# Side-chain preferences of a minibinder for a DUF1905 domain-containing protein

A loop lysine stood out on the target, a DUF1905 domain-containing protein, as a positive charge at the edge of a site rich in aromatic rings and prolines. The binder was a helical miniprotein of 84 residues. All structures and binding outcomes were computational estimates, and none was measured.

Target sequence: MEWVVDGEIIEWRGPAPFFFVAMSEADSAELKEEARSLIYWGQVPVQVALGRTEFRTALFPKDGRYLVPLKDAVRKAEGVGEGDHVTVTLRPAVKS

Starting binder: GEEERMRALLREAFGLAMRIMLEPVSKAEFFGYMYILGDEAEDKIREVASSEEGARIAERLIAELKEQLREVTRERLERDARQQ

The two are predicted to dock like this:
Amino acid sequence: MEWVVDGEIIEWRGPAPFFFVAMSEADSAELKEEARSLIYWGQVPVQVALGRTEFRTALFPKDGRYLVPLKDAVRKAEGVGEGDHVTVTLRPAVKS
Amino acid sequence: GEEERMRALLREAFGLAMRIMLEPVSKAEFFGYMYILGDEAEDKIREVASSEEGARIAERLIAELKEQLREVTRERLERDARQQ
């Protein structure tokens, strides 16, 4: 099962600045149901593709949405940052 | 040297983890922050290494960081469990 997430990179400044692209509320609810067996303490491990870069992360739950973290190494590799429009593909990471 | 720089990054990540542990955030948000900060710190520590020996040191320190973050997480979980 795969989801396509299309949106702007946002900064979410909590105790430190972190960067995300948000899933819609509808897609978040669908993913939560489809991957409920993989959820641990509200987190969903995912494999993500952005441009040429593939990486693993965990979805960050916030206000009825899942946020896809875009770590510094990925943003540097793809030349993207806050405010840029991106498209990512993600799927729940299955254990091996 | 490289190891001192890596240890500074480890201490910085641990300090941030302790600050987050004290924040009034949900369990889910807490674990989200812990995952992100750990993943970022691993990258930074690996980036310092400029040799094969440096890479071995980086992996050892990353293992130490992961253990420290597990302890912070366990402490949070134990605190929450006491509510029973």

Initially, binder helix 1 rested on the target's Pro15 and Ala16, while helix 2 crossed target Phe18, Phe20 and Phe60 and brought acidic side chains to that lysine, Lys71. Each trial edited the current lead, meaning the best binder so far, and was compared with it.

Trial 1. The edit p.Phe14Lys changed a helix 1 residue without stable target contact, and p.Ala28Glu a helix 2 residue that grazed target Trp41, Gly42, Gln43 and Pro61. The variant scored above the start and became the current lead. Glu28 packed against target Pro61, while binder Ile20 gained target Phe18 and Glu23 gained target Trp12. This packing may have outweighed binder Glu29 leaving target Phe60 and nearing the like-charged Asp63.

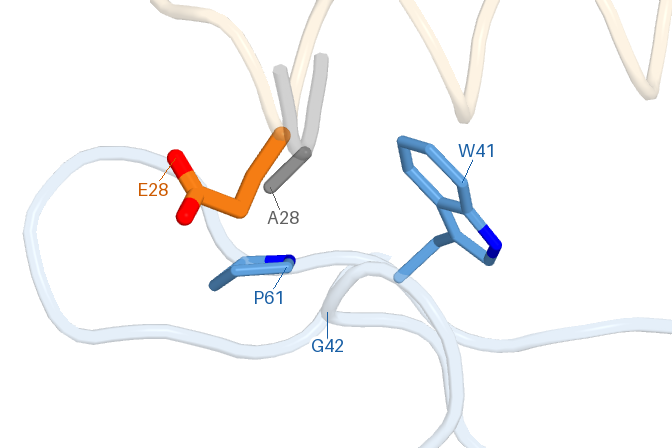
The edit p.Ala28Glu beside target Trp41, Gly42 and Pro61, with the old side chain gray, the new one orange and target residues blue. These views use one predicted model apiece and draw its polar contacts as dashes; some don't hold up in repeat predictions, and the text doesn't count them.

Trial 2. In helix 2, p.Gly32Ala replaced a glycine skimming target Gln43 and Phe60, and p.Tyr35Arg a ring lying on target Thr57 and Ala58. Predicted affinity decreased sharply. Ala32 met target Phe60, Arg35 kept only Ala58, and binder Phe31 lost its backbone hydrogen bond to target Gln43. Crowding by the methyl group or loss of the ring could have been responsible.

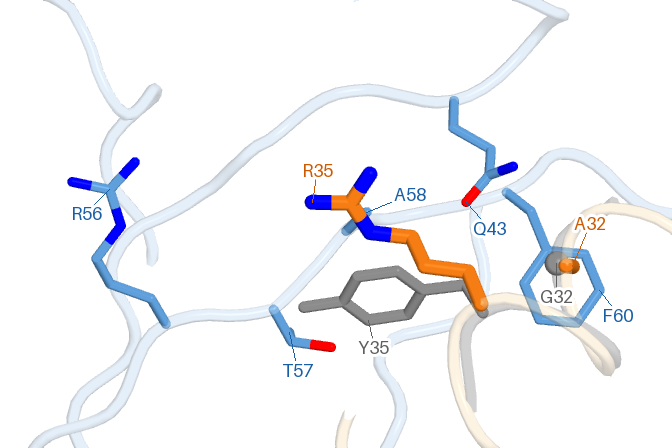
The edits p.Tyr35Arg and p.Gly32Ala with target Gln43, Thr57, Ala58 and Phe60.

Trial 3. Neither p.Lys27Leu in helix 2 nor p.Ile57Val in helix 3 replaced a residue then in steady contact with the target. The pair was computed to be favorable and was carried forward. Both positions stayed off the interface, and although binder Glu28 gained target Gly42, the contacts offered little explanation.

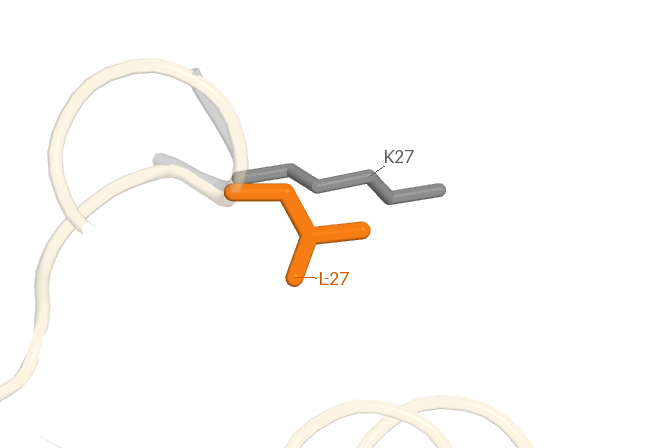
The edit p.Lys27Leu, with no target residue near enough to draw.

Trial 4. Here p.Gly32Ala, at the glycine near target Gln43 and Phe60, accompanied p.Tyr33Gln, at a helix 2 tyrosine nestled among target Trp12, Phe18, Phe20 and Phe60. The modelled interface deteriorated greatly. Ala32 touched target Trp12 and Phe60, but Gln33 retained only Trp12 and Phe18. A flexible amide probably filled this aromatic cluster poorly, though the alanine may have contributed.

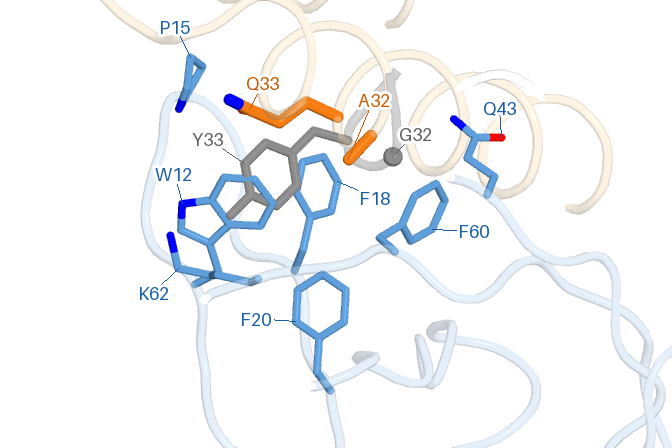
The edits p.Tyr33Gln and p.Gly32Ala among target Trp12, Phe18, Phe20 and Phe60.

Trial 5. The edit p.Met18Arg altered a helix 1 residue outside the interface, while p.Glu28Ala removed a side chain resting on target Gly42 and Pro61. The result was a poorer predicted binder. Arg18 made no steady contact and Ala28 lost target Gly42. As in trial 1, glutamate seemed preferable at position 28, although neither trial isolated it.

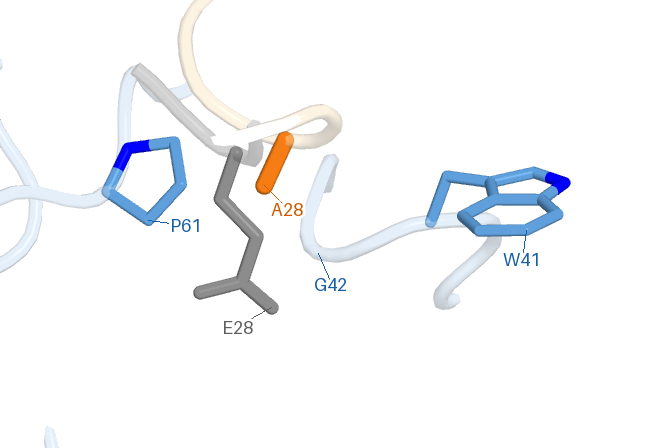
The edit p.Glu28Ala beside target Trp41, Gly42 and Pro61.

Trial 6. A loop valine brushing target Trp12 underwent p.Val25Met, and p.Glu40Asp shortened a helix 2 residue that lay against target Lys71 and Asp72, hydrogen-bonding to the latter's backbone. This design scored far below the current lead. Met25 found no stable partner, and Asp40 lost the hydrogen bond and most of the packing. Since the charge was unchanged, reach probably mattered.

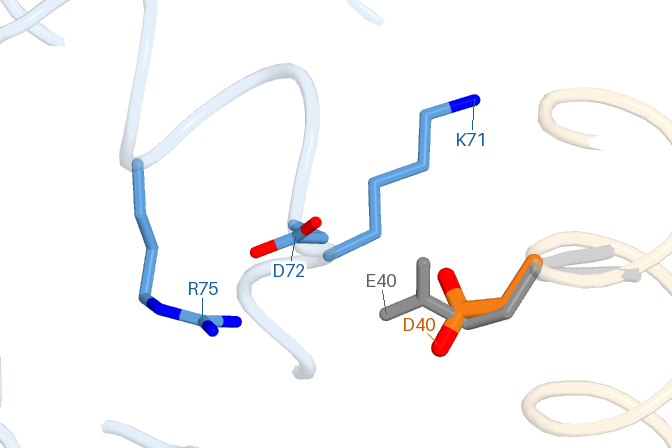
The edit p.Glu40Asp near target Lys71, Asp72 and Arg75.

Trial 7. In helix 1, p.Arg19Val replaced a residue on target Pro15, and p.Ile20Tyr one against target Trp12, Pro15 and Phe18. The combination was computed to be highly unfavorable. No reliable binding arrangement emerged, so new contacts could not be assigned, and overcrowding by the tyrosine remained a conjecture.

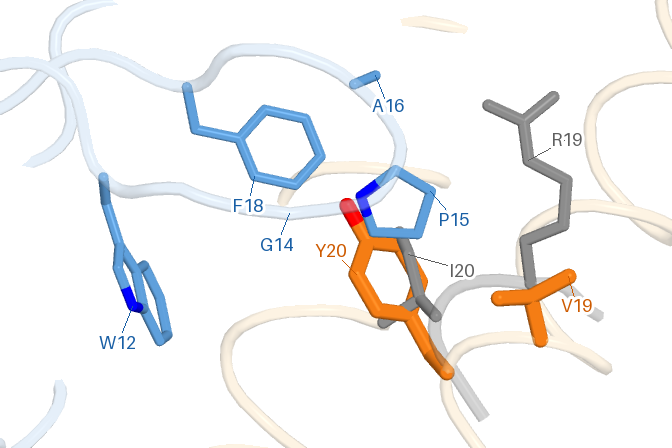
The edits p.Ile20Tyr and p.Arg19Val with target Trp12, Pro15 and Phe18.

Trial 8. The edit p.Glu28Leu changed the partner of target Gly42 and Pro61, and p.Tyr33Trp enlarged the ring within the target's aromatic cluster. A large decrease in predicted affinity followed. Leu28 kept only target Gly42. Trp33 retained the tyrosine's partners, but binder Ile20 and Glu23 both lost target Trp12, suggesting that the bulkier indole displaced its neighbors.

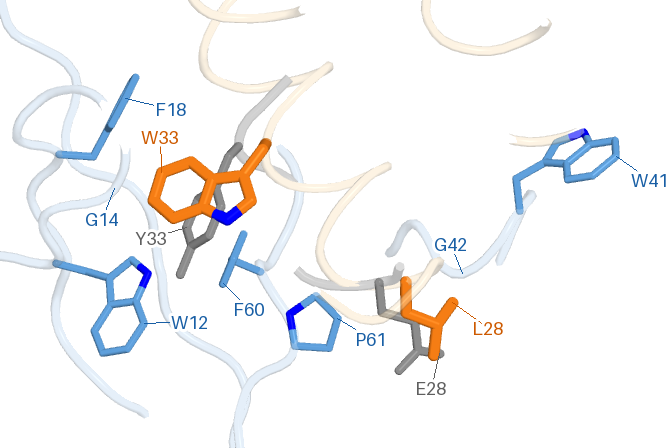
The edits p.Tyr33Trp and p.Glu28Leu with target Trp12, Phe18, Gly42, Phe60 and Pro61.

Trial 9. A loop glutamate lying on target Trp12 and Pro15 was shortened by p.Glu23Asp, while p.Asp39Ile replaced a helix 2 residue salt-bridged to target Lys71. The variant was a much poorer predicted binder. It could not be placed on the target with confidence, leaving the cause uncertain, although isoleucine could not have supplied the salt bridge.

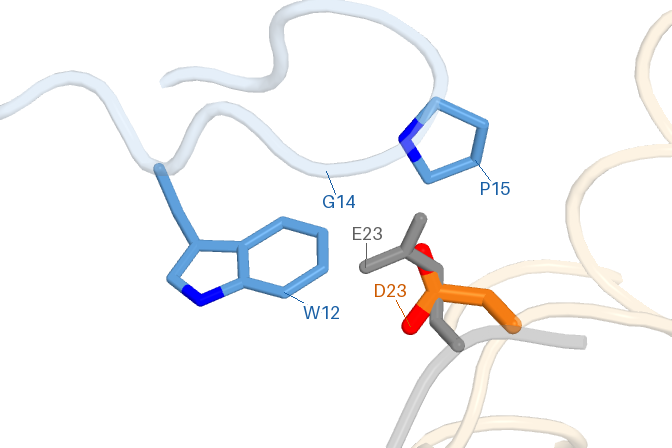
The edit p.Glu23Asp beside target Trp12, Gly14 and Pro15.

Trial 10. Helix 2 received p.Ile36Tyr, at a residue contacting target Phe18, Phe20, Phe60 and Pro69, and p.Glu40Trp, at the glutamate bonded to target Asp72. The modelled interface deteriorated severely. Tyr36 gained hydrogen bonds to the backbone of target Leu70 and Lys71, and binder Lys44 a salt bridge to target Asp72, but Trp40 scarcely reached that aspartate. The new polar contacts apparently could not offset the added bulk or the lost glutamate.

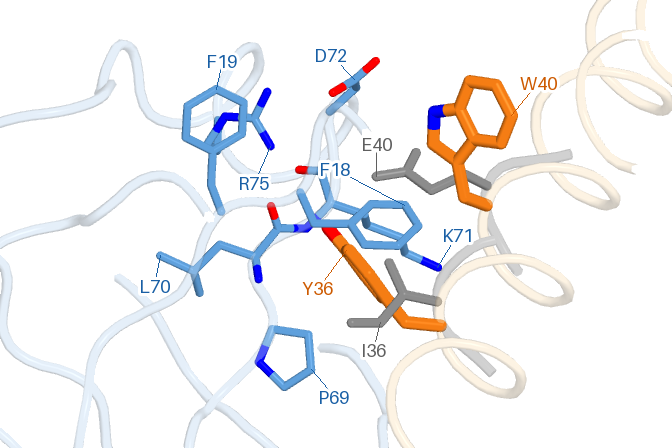
The edits p.Ile36Tyr and p.Glu40Trp with target Phe18, Pro69, Leu70, Lys71 and Asp72.

Trial 11. In helix 2, p.Phe31Gly removed a ring from target Trp41, and p.Ile36Val trimmed the residue on target Phe18, Phe20, Phe60 and Pro69. Predicted affinity increased, and both edits entered the current lead. Gly31 lost target Trp41 but preserved the backbone hydrogen bond to Gln43, while Val36 gave up only target Phe60. Lost contacts did not explain the gain; perhaps smaller residues let the helix settle with less strain.

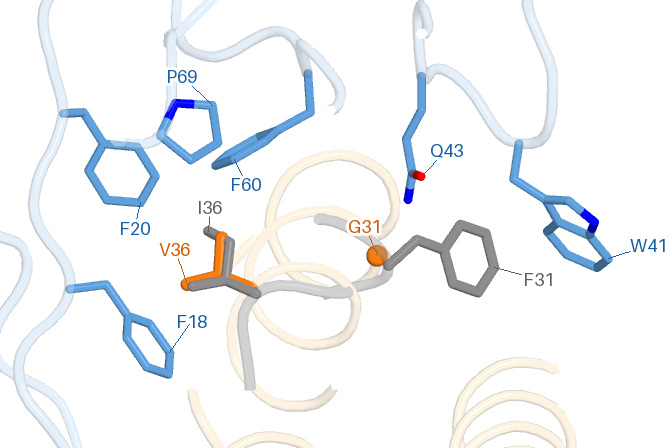
The edits p.Ile36Val and p.Phe31Gly with target Phe18, Phe20, Trp41, Gln43, Phe60 and Pro69.

Trial 12. The edit p.Arg19Lys, at the residue on target Pro15, was paired with p.Arg79Glu, outside the interface in helix 3. Predicted affinity was essentially unchanged, and neither edit was kept. Lys19 still lay on target Pro15, presumably because its aliphatic stem served as arginine's had, and Glu79 made no lasting contact.

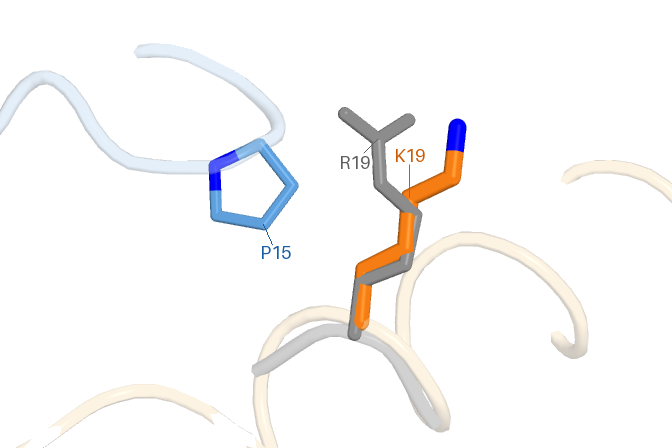
The edit p.Arg19Lys beside target Pro15.

Trial 13. Within the aromatic cluster, p.Tyr33Trp was combined with p.Val36Met, which lengthened the residue on target Phe18, Phe20 and Pro69. Together they scored far below the current lead. Met36 kept those partners, whereas Trp33 exchanged target Phe20 for Gly14. Binder Ile20 and Glu23 again lost target Trp12, strengthening the inference that tryptophan was too large.

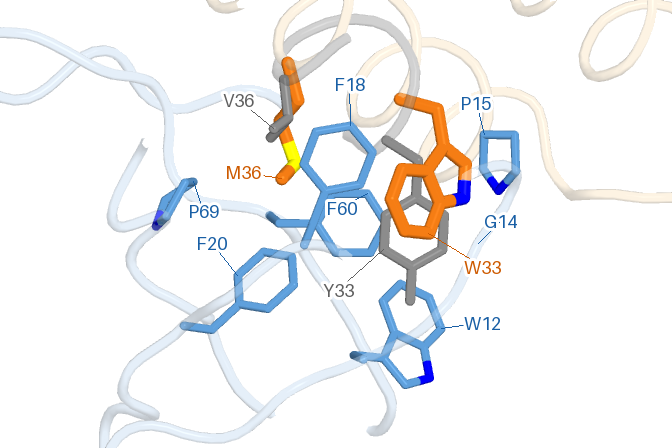
The edits p.Tyr33Trp and p.Val36Met among target Trp12, Phe18, Phe20, Phe60 and Pro69.

Trial 14. The edit p.Glu23Lys reversed the charge beside target Trp12 and Pro15, and p.Val36Ile restored isoleucine over target Phe18, Phe20 and Pro69. This was computed to be strongly unfavorable. Ile36 matched valine's contacts, but Lys23 lost target Trp12, and binder Arg19 and Ile20 also lost packing. Because earlier leads had carried isoleucine, the lysine was the likelier cause.

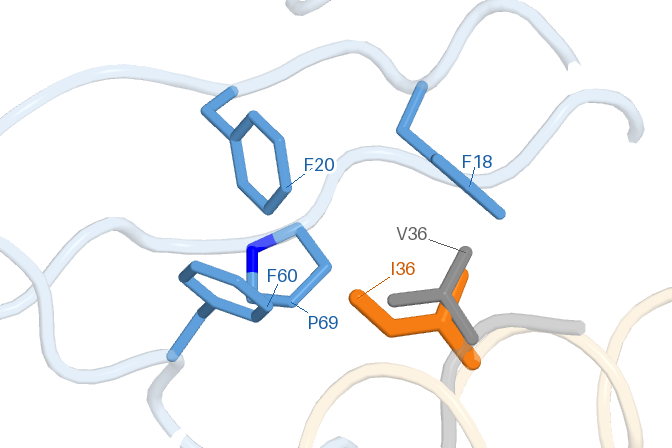
The edit p.Val36Ile with target Phe18, Phe20, Phe60 and Pro69.

Trial 15. Next, p.Glu23Asp, again at target Trp12 and Pro15, came with p.Leu77Val, at a helix 3 residue touching target Trp41. Predicted affinity decreased steeply. Val77 maintained its contact, while Asp23 only grazed the glutamate's partners, implying that position 23 needed length and that negative charge alone was insufficient.

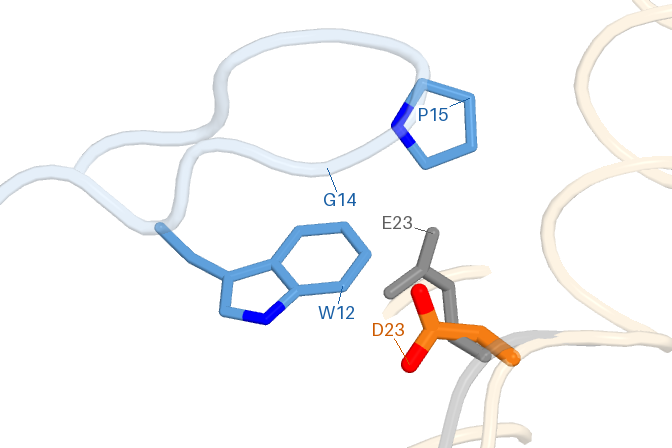
The edit p.Glu23Asp near target Trp12, Gly14 and Pro15.

Trial 16. In helix 2, p.Tyr35Ser removed the ring on target Thr57 and Ala58, and p.Leu37Val shortened a residue on target Phe18. The design scored below the current lead. Val37 held its contact, but Ser35 hardly met the target, and binder Asp39 lost its salt bridge to target Lys71. The tyrosine may have helped to brace the helix.

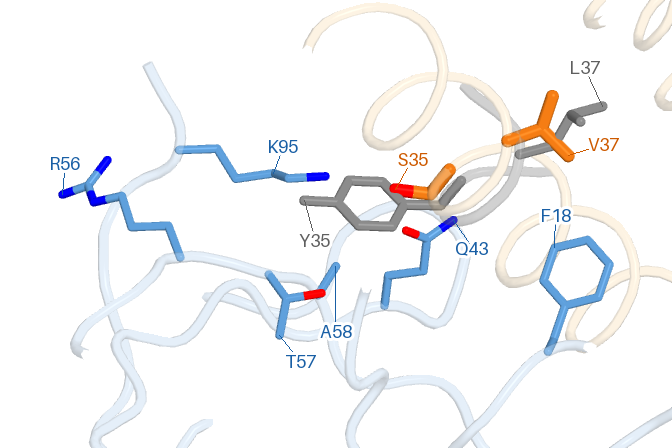
The edits p.Tyr35Ser and p.Leu37Val with target Phe18, Gln43, Thr57 and Ala58.

Trial 17. The edit p.Glu23Phe replaced the glutamate on target Trp12 and Pro15, and p.Gly31Leu the glycine hydrogen-bonded to target Gln43. A far poorer predicted binder resulted. Phe23 touched target Trp12, Gly14 and Pro15, but the binder shifted, Leu31 lost the hydrogen bond, and Leu77 left target Trp41. Either larger side chain could have forced the movement.

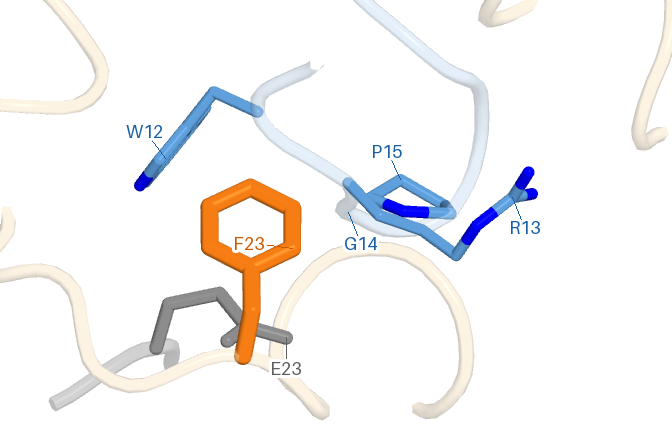
The edit p.Glu23Phe beside target Trp12, Arg13, Gly14 and Pro15.

The best design came from trial 11 and carried p.Phe14Lys, p.Lys27Leu, p.Ala28Glu, p.Phe31Gly, p.Ile36Val and p.Ile57Val. It scored far above the start, and its interface was predicted with confidence.

Final binder: GEEERMRALLREAKGLAMRIMLEPVSLEEFGGYMYVLGDEAEDKIREVASSEEGARVAERLIAELKEQLREVTRERLERDARQQ

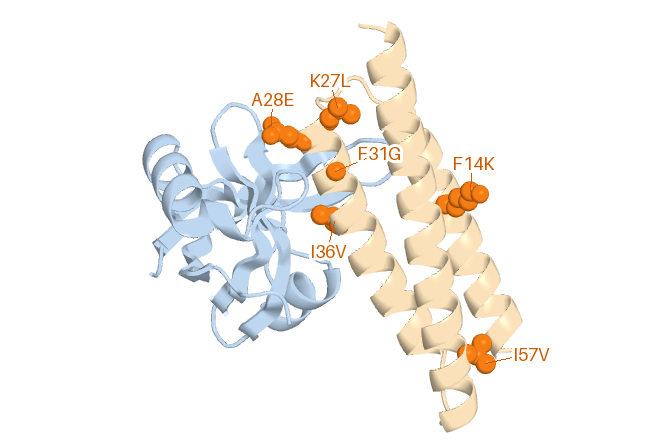
The final complex, with the target pale blue, the binder pale orange and side chains differing from the start as orange spheres.

Overall, the predictions favored closely fitted side chains over the target's aromatic cluster: tyrosine at binder position 33, flanked by the aliphatic Ile20, Val36 and Leu37. Around this core, they favored Glu23 on target Trp12 and Pro15, Glu28 on target Pro61, and Tyr35 on target Thr57 and Ala58. Binder Asp39 and Asp43 paired with target Lys71, and Glu40 reached the backbone of target Asp72. Glycine appeared to suit binder positions 31 and 32, where the helix approached target Gln43, while position 19 accepted arginine or lysine.

Because edits came in pairs, these individual preferences remained inferences. With that caveat, the predictions argued against shortening binder Glu23 or Glu40 to aspartate, removing the ring of Tyr33 or Tyr35, and adding bulk at positions 20, 31, 32, 33, 36 or 40, even where it created new contacts.